Designing a minibinder for a DUF3786 protein

The target is a DUF3786 domain-containing protein from Eubacterium limosum.

Target sequence: MDLADETPVSDAFVPFADQQEGLLRGTKFDHTAAQALRAFLTGRRPEQVKAALQKLDAAFVPSNADLCAVLPFLPCYPIALKIWFDDEEFPPEGKLLLSKSASHYLTIEDAVVAGEFILRELETAFVS

Starting binder sequence: GEERREELLRELEEVEEEFREKASELMDFFFGNRRGRPHSSAEIKEFKEKLVEILFQKEAVRRSVERDGTFDEEAYRRFRELMRELLEELLR

Computed backbone of the complex, before any changes:
Amino acid sequence: MDLADETPVSDAFVPFADQQEGLLRGTKFDHTAAQALRAFLTGRRPEQVKAALQKLDAAFVPSNADLCAVLPFLPCYPIALKIWFDDEEFPPEGKLLLSKSASHYLTIEDAVVAGEFILRELETAFVS
Amino acid sequence: GEERREELLRELEEVEEEFREKASELMDFFFGNRRGRPHSSAEIKEFKEKLVEILFQKEAVRRSVERDGTFDEEAYRRFRELMRELLEELLR
């Protein structure tokens, strides 16, 4: 029996590159975020990463990734973080994704500011 | 006219650039602050709320230009004031 199902399955998440007028800027940020996330994830255990995300009030949702967290930035503008943890053959990977509805309210530059804040917030939560 | 629209769009671009540059600077100062301890969750939340308010004032200017063909001077003044106040707080 589901005791707590707060997964917003109706909201689609897309790369920053898919933001309106965001092909170049969004693609660059997607790559920058992936690099930062790999560095963050390298050498950390899944439970450490999950604990850090819980400090950020993450909502964990089902996904093809090993872990998927929906993170608040604005009340109506969530950002998703998908994580694939390393194994002995492959390094870890992470992606930040925008809610599809964000393109109605924010420019790509605004979205990148939100993404950068999330990355810095994550770094702080892990160190703290 | 077209000249007014072009002038408004030029002014808007300057505001957008100012936000991009200052938001990055504010985050660098906040997250790089080493006043003897890491920031608490409450301090991070307070900083986020202030950054979000700055973003909302910037968006009010953008909507004024794009929807009404005007430049919302009050929103712009508030935008600048909020950025200045936050920076001063971080430098204290």
């Amino acid at each position: 029996m589901d005791l707590a199902d707060e997964t917003p399955v109706s909201d689609a998440f897309v790369p920053f590159a898919d933001q309106q007028e965001g092909l170049l800027r969004g693609t660059k940020f997607d790559h920058t975020a992936a690099q930062a996330l790999r560095a963050f994830l390298t050498g950390r255990r899944p439970e450490q990463v999950k604990a850090a995300l819980q400090k950020l009030d993450a909502a964990f949702v089902p996904s093809n990734a090993d872990l998927c967290a929906v993170l608040p930035f604005l009340p109506c503008y969530p950002i998703a973080l998908k994580i694939w943890f390393d194994d002995e053959e492959f390094p870890p990977e992470g992606k930040l994704l925008l809610s599809k509805s964000a393109s109605h309210y924010l420019t790509i530059e605004d979205a990148v500011v939100a993404g950068e804040f999330i990355l810095r917030e994550l770094e702080t939560a892990f160190v703290s | 006219g077209e000249e007014r629209r072009e002038e408004l769009l030029r002014e808007l671009e300057e505001v957008e650039e100012e936000f991009r540059e200052k938001a990055s600077e504010l985050m660098d100062f906040f997250f790089g602050n080493r006043r003897g301890r890491p920031h608490s969750s409450a301090e991070i939340k307070e900083f986020k709320e202030k950054l979000v308010e700055i973003l909302f004032q910037k968006e009010a200017v953008r909507r004024s230009v794009e929807r009404d063909g005007t430049f919302d001077e009050e929103a712009y003044r508030r935008f600048r004031e909020l950025m200045r106040e936050l920076l001063e707080e971080l430098l204290r």

All structures and outcomes here are computed predictions, and none has been checked by experiment.

What happens when the binder changes from E to N at position 59, in helix 2?

Prediction: The design outperforms the starting binder in silico and becomes the current lead. Binder E59 holds a negative charge near target D110, whereas neutral N59 only brushes target Y105, L106 and D110. Relief of repulsion is the likely benefit.

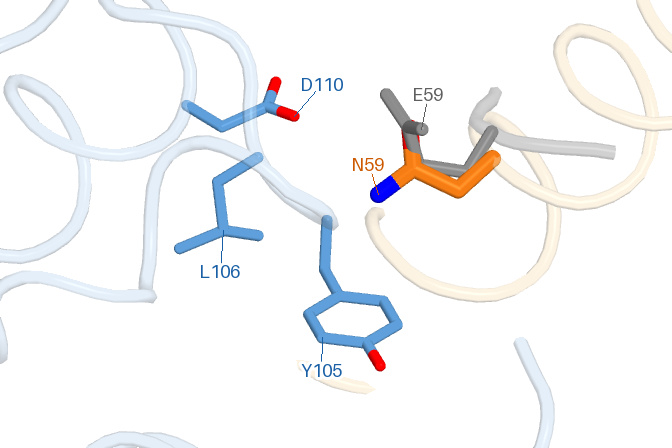
E to N at position 59 beside target Y105, L106 and D110, with the old side chain gray, the new one orange and target residues blue. Only one of the repeated predictions is pictured each time, with dashes for its possible hydrogen bonds; the text counts only contacts that most of the models share.

How does the current lead respond to E to D at position 16, in helix 1?

Prediction: This design underperforms it in silico, so E16 stays. The shorter acid no longer sits near the negative target D110 and just grazes target T107, while binder L51 gains contact with target F117. These contacts do not explain the decline.

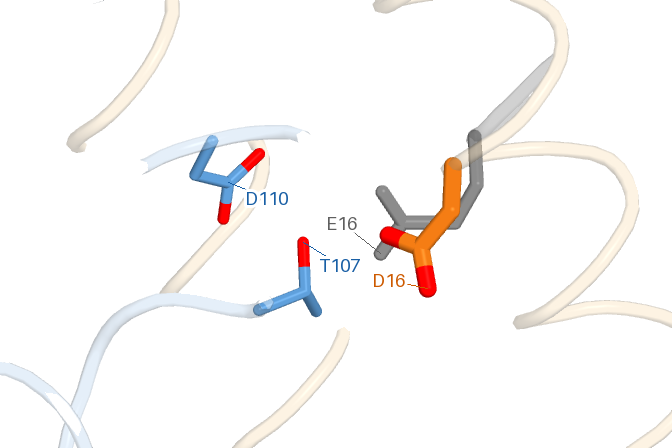
E to D at position 16, with target T107 and D110.

What follows from F to H at position 19, in helix 1?

Prediction: In silico, the design underperforms the current lead by a wide margin. Binder F19 rests against target V113, but the more polar histidine finds no stable partner. The binder shifts, and its A23 also leaves V113. Despite new contacts from helix 2, covering this valine with nonpolar side chains appears important.

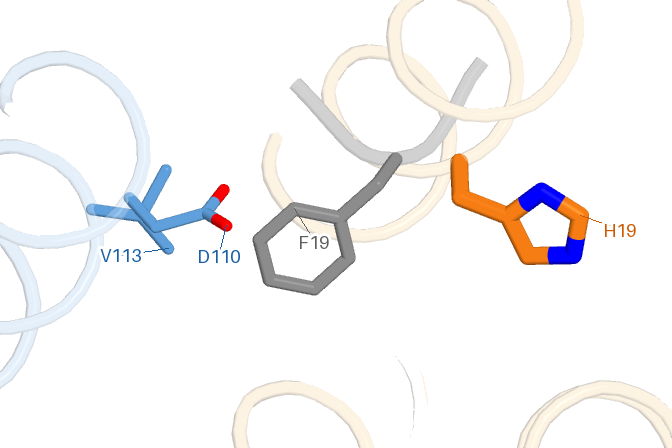
F to H at position 19, with target D110 and V113.

What if helix 1 takes both E to H at position 16 and M to G at position 27?

Prediction: The pair greatly underperforms the current lead in silico. Binder H16 avoids the repulsion from target D110 but makes no lasting contact. Binder M27 lies against target E116 and F117, whereas glycine only skims target F117 and R120, and the binder shifts. Glycine removes nonpolar surface and can weaken a helix, though neither replacement is tested alone.

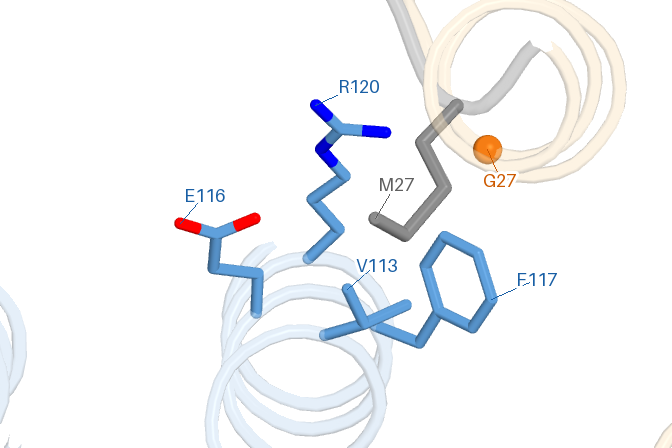
M to G at position 27, with target V113, E116, F117 and R120.

How does N to K at position 59, in helix 2, fare?

Prediction: It underperforms the current lead in silico, and N59 is kept. Lysine trades light contacts with target Y105, L106 and D110 for a hydrogen bond to the Y105 backbone. No salt bridge to D110 forms, so a small neutral side chain may suit this spot better than either charge.

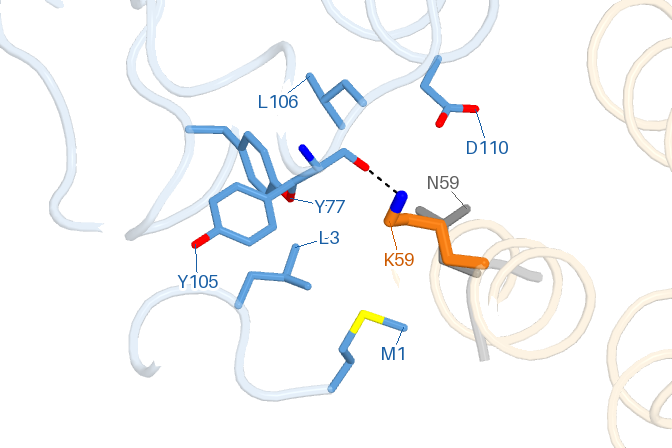
N to K at position 59, with target M1, L3, Y77, Y105, L106 and D110.

What comes of R to L at position 20, in helix 1, with E to A at position 88, in helix 3?

Prediction: The design outperforms the current lead in silico, and both replacements carry forward alongside N59. Binder R20 leans on target E109, while L20 also reaches target R25 and V112. Binder E16 and F19 now meet E109 too, although E16 brings a like charge. Position 88 has no stable target contact either way, making leucine's fit the likelier cause, though it is not isolated.

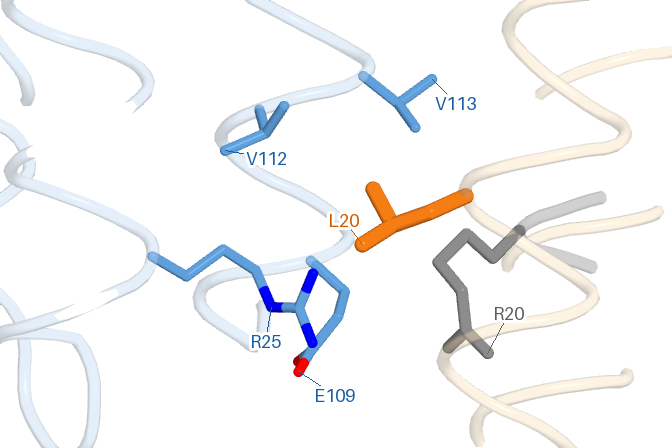
R to L at position 20, with target R25, E109, V112 and V113.

What is the effect of M to F at position 27, in helix 1?

Prediction: It underperforms the current lead badly in silico. The ring keeps methionine's contacts with target V113 and F117, and its backbone gains a hydrogen bond to target R120. However, it loses target E116, and binder E16 and F19 leave target E109. Flexible methionine may fit here in a way that a rigid ring cannot.

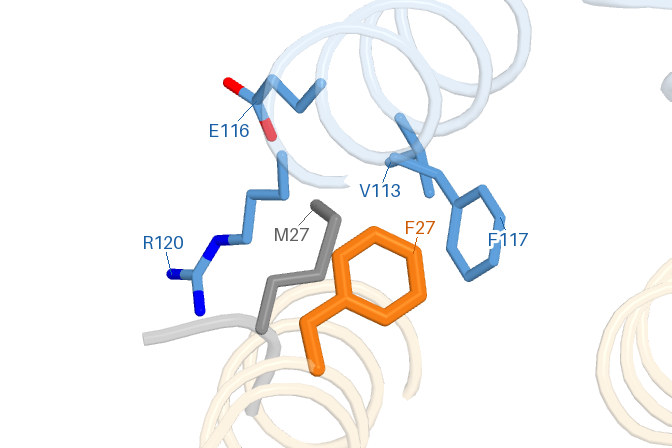
M to F at position 27, with target V113, E116, F117 and R120.

What if E to Y at position 16 and E to Q at position 17, in helix 1, join K to W at position 48, in helix 2?

Prediction: Together they severely underperform the current lead in silico, and the binder cannot be placed reliably. Beforehand, binder E16 touches target E109, binder E17 forms a salt bridge with target R25, and binder K48 lies against target F73 and F117 while hydrogen bonding to the F73 backbone. Lost charge pairing or tryptophan's bulk could be responsible.

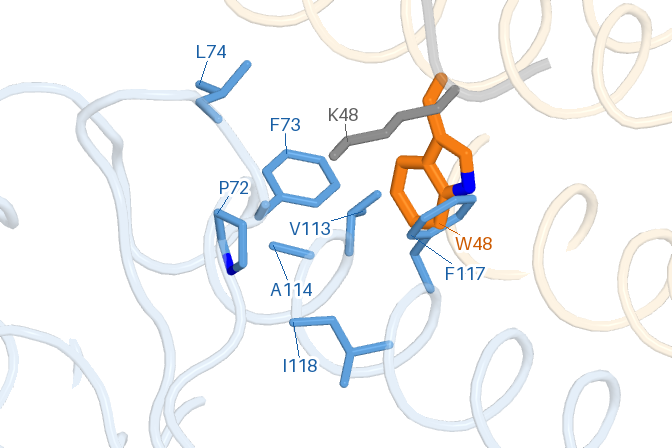
K to W at position 48, overlaid on the earlier design's pose, with target P72, F73, L74, V113, A114, F117 and I118.

How does F to Y at position 31, in helix 1, compare?

Prediction: The design strongly underperforms the current lead in silico. Tyrosine retains phenylalanine's contacts with target F117 and R120 and adds a hydrogen bond to target E121. Farther along the helix, binder E16 and F19 lose their packing with target E109, and binder L20 loses target R25. Accommodating the hydroxyl may cost more elsewhere than it gains locally.

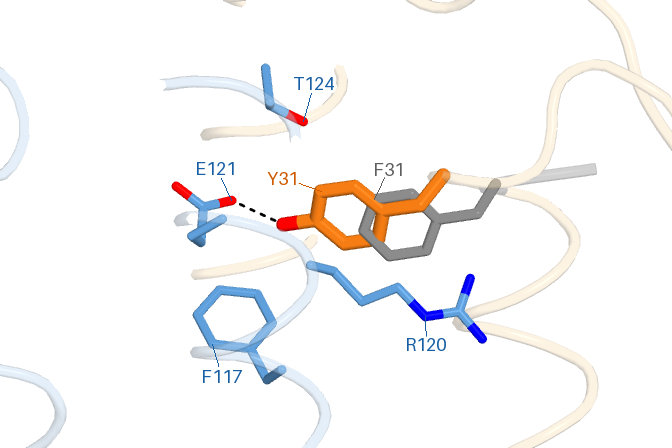
F to Y at position 31, with the old binder overlaid on the new pose beside target F117, R120, E121 and T124.

What does E to R at position 81, in helix 3, do?

Prediction: The design roughly matches the current lead in silico and is not adopted. Neither side chain makes a lasting target contact, which probably explains why reversing the charge matters so little.

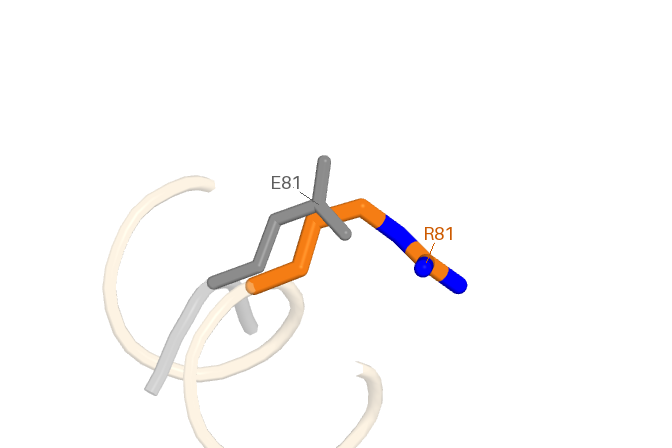
E to R at position 81, with no target residue near enough to draw.

What results from F to W at position 19 and L to F at position 20, in helix 1, plus K to R at position 58, in helix 2?

Prediction: This combination underperforms the current lead heavily in silico. Binder W19 keeps target V113 and hydrogen bonds to target D110 but loses target E109. Binder F20 adds V113 to leucine's contacts. Binder R58 keeps the salt bridge to D110 but drops a hydrogen bond to target T107, and binder N59 loses the one it now makes to D110. The larger side chains may collectively disturb a close fit.

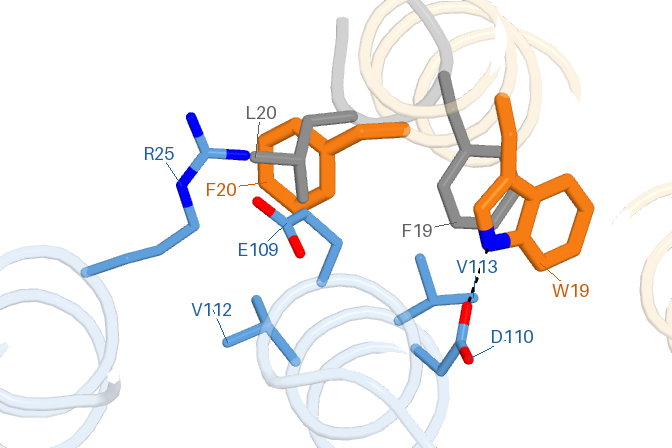
L to F at position 20 and F to W at position 19, with target R25, E109, D110, V112 and V113.

What happens with H to Y at position 39, in a binder loop?

Prediction: In silico, it underperforms the current lead. Histidine grazes target T124, while tyrosine has no consistent partner. Binder E16 and F19 also lose target E109, a distant change that the local contacts do not explain.

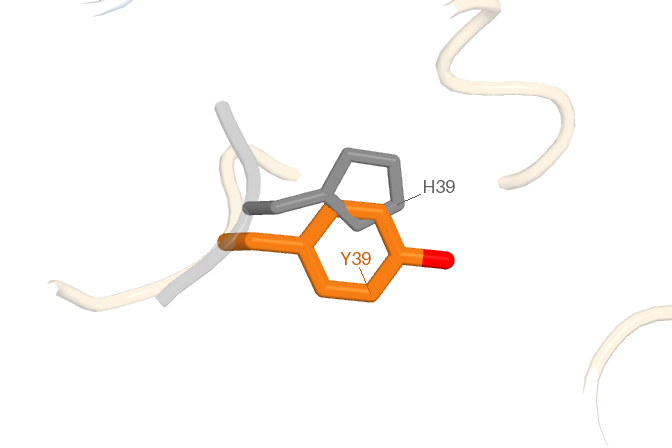
H to Y at position 39, with no target residue near enough to draw.

How does I to L at position 44, in helix 2, turn out?

Prediction: Leucine underperforms the current lead's isoleucine in silico. Binder I44 nestles against target F117, E121 and T124, whereas L44 only brushes T124. Binder K48 gains a salt bridge to E121, but binder E16 and F19 lose target E109. The two side chains are equal in size, so branching seems to matter.

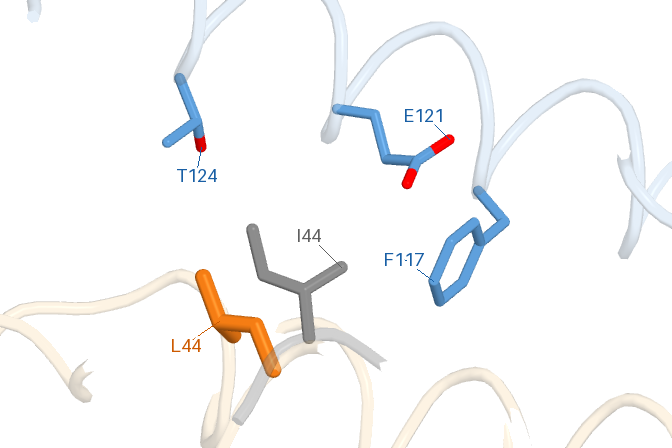
I to L at position 44, with target F117, E121 and T124.

What if N to E at position 59 restores the starting residue in helix 2?

Prediction: The reversal underperforms the current lead in silico. Binder N59's hydrogen bond to target D110 gives way to two neighboring negative charges, and binder E16 and F19 again leave target E109. This supports the inference that an acid here is unfavorable.

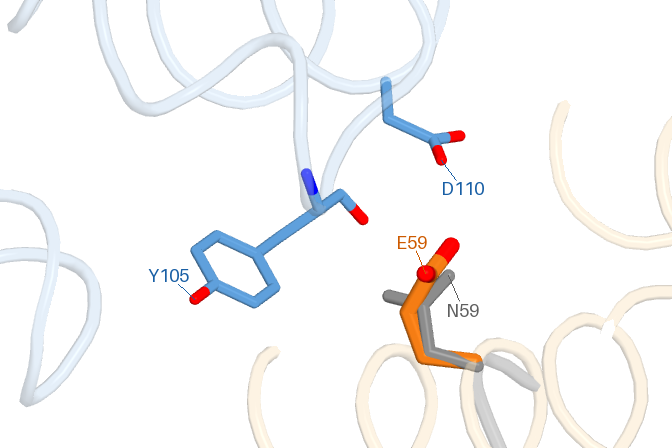
N to E at position 59, with the old binder overlaid on the new pose beside target Y105 and D110.

What follows from S to Y at position 24 and F to E at position 31, in helix 1, with L to W at position 51, in helix 2?

Prediction: By a large margin, the design underperforms the current lead in silico. Binder Y24 swaps a hydrogen bond to target E116 for packing against target V113 and E116. Binder E31 forms a salt bridge with target R120 but gives up target F117. Binder W51 reaches beyond V113 to target F73 and A114, and the binder shifts. Lost aromatic contact and added bulk are both plausible causes.

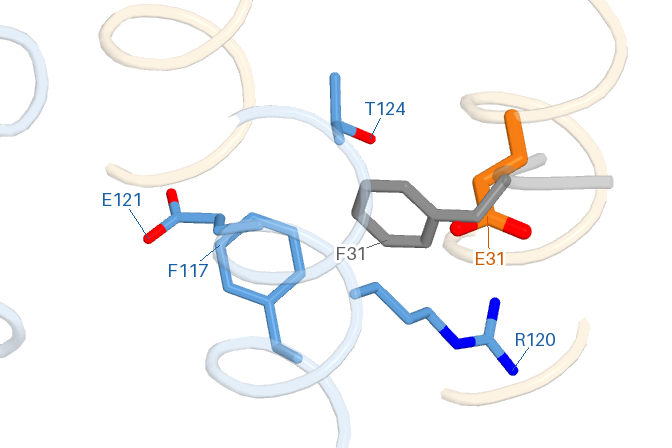
F to E at position 31, with target F117, R120, E121 and T124.

What comes of E to R at position 16 in helix 1, L to M at position 55 in helix 2, and L to A at position 82 in helix 3?

Prediction: The design outperforms the current lead in silico and takes its place, carrying all three replacements. Where binder E16 faces a like charge at target E109, R16 forms salt bridges with target E21 and E109, although it sits near the positive target R25. Binder M55 keeps leucine's contact with target D110 and adds target F73, L106 and V113. Position 82 stays off the interface. New salt bridges also link binder E13 to target R25 and binder K58 to E109. Charge matching and broader packing may both help, but their shares are unknown.

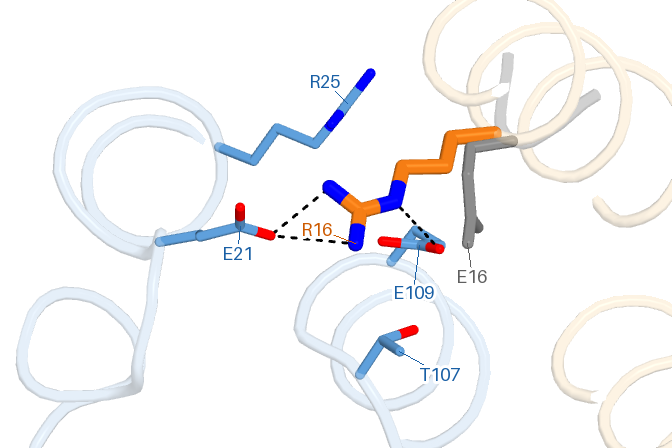
E to R at position 16, with target E21, R25, T107 and E109.

How do F to L at position 31, in helix 1, and K to V at position 58, in helix 2, fare together?

Prediction: They greatly underperform the current lead in silico, leaving the binder's placement uncertain. In the current lead, binder F31 covers target F117 and R120, while binder K58 hydrogen bonds to target T107 and pairs with target E109 and D110. Removing both ring and charge probably weakens two separate anchors.

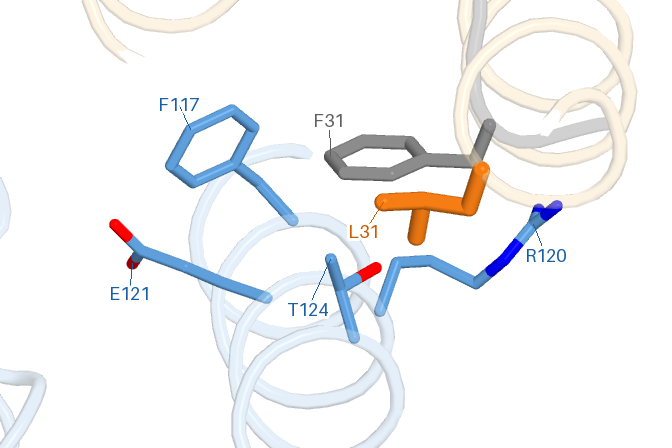
F to L at position 31, overlaid on the earlier design's pose, with target F117, R120, E121 and T124.

What about A to P at position 23, in helix 1, with F to Y at position 47, in helix 2?

Prediction: In silico, the design severely underperforms the current lead, and no dependable arrangement of the complex emerges. Binder A23 normally touches target V113, and binder F47 touches target F117. Proline may distort the helix, and tyrosine may push a hydroxyl into a nonpolar patch, but the effects cannot be separated.

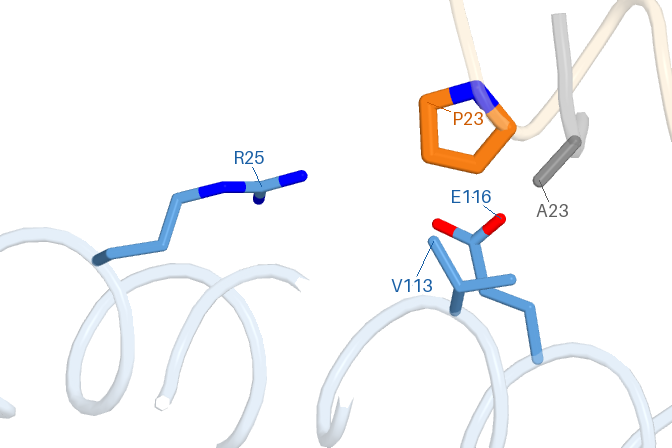
A to P at position 23, overlaid on the earlier design's pose, with target R25, V113 and E116.

The best design overall far outperforms the starting binder in silico and has a confidently predicted interface. Its new residues are R16, L20, M55, N59, A82 and A88.

Final binder sequence: GEERREELLRELEEVREEFLEKASELMDFFFGNRRGRPHSSAEIKEFKEKLVEIMFQKNAVRRSVERDGTFDEEAYRRFREAMRELLAELLR

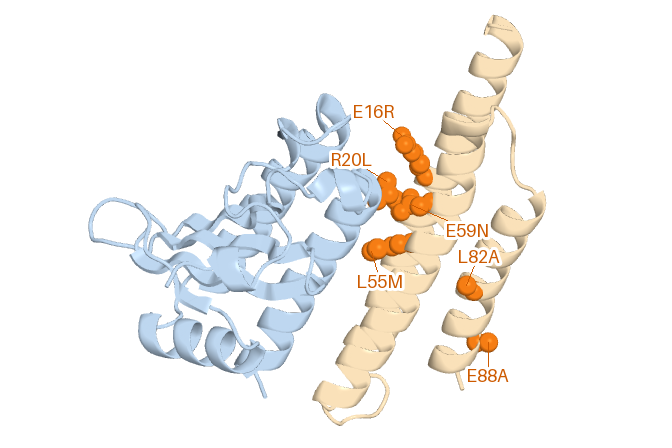
The final complex, with the target pale blue, the binder pale orange and side chains that differ from the start as orange spheres.

The predictions favor a binder whose first two helices cover target F73, V113 and F117 with closely fitting nonpolar side chains. Single replacements support phenylalanine at binder positions 19 and 31, flexible methionine at 27 and branched isoleucine at 44. Modelled contacts and combined replacements suggest keeping binder L20, small A23, F47, K48, V52 and M55 as well.

Around this core, the predictions favor complementing the acidic target E21, E109 and D110, with neutral asparagine at binder position 59 and, less certainly, positive side chains at 16 and 58. Binder E13 and E17 pair with target R25, and binder D28 with target R120. The predictions disfavor glutamate or lysine at binder position 59 and more polar substitutes for the core phenylalanines, and they hint against extra bulk at the interface and glycine or proline within helix 1.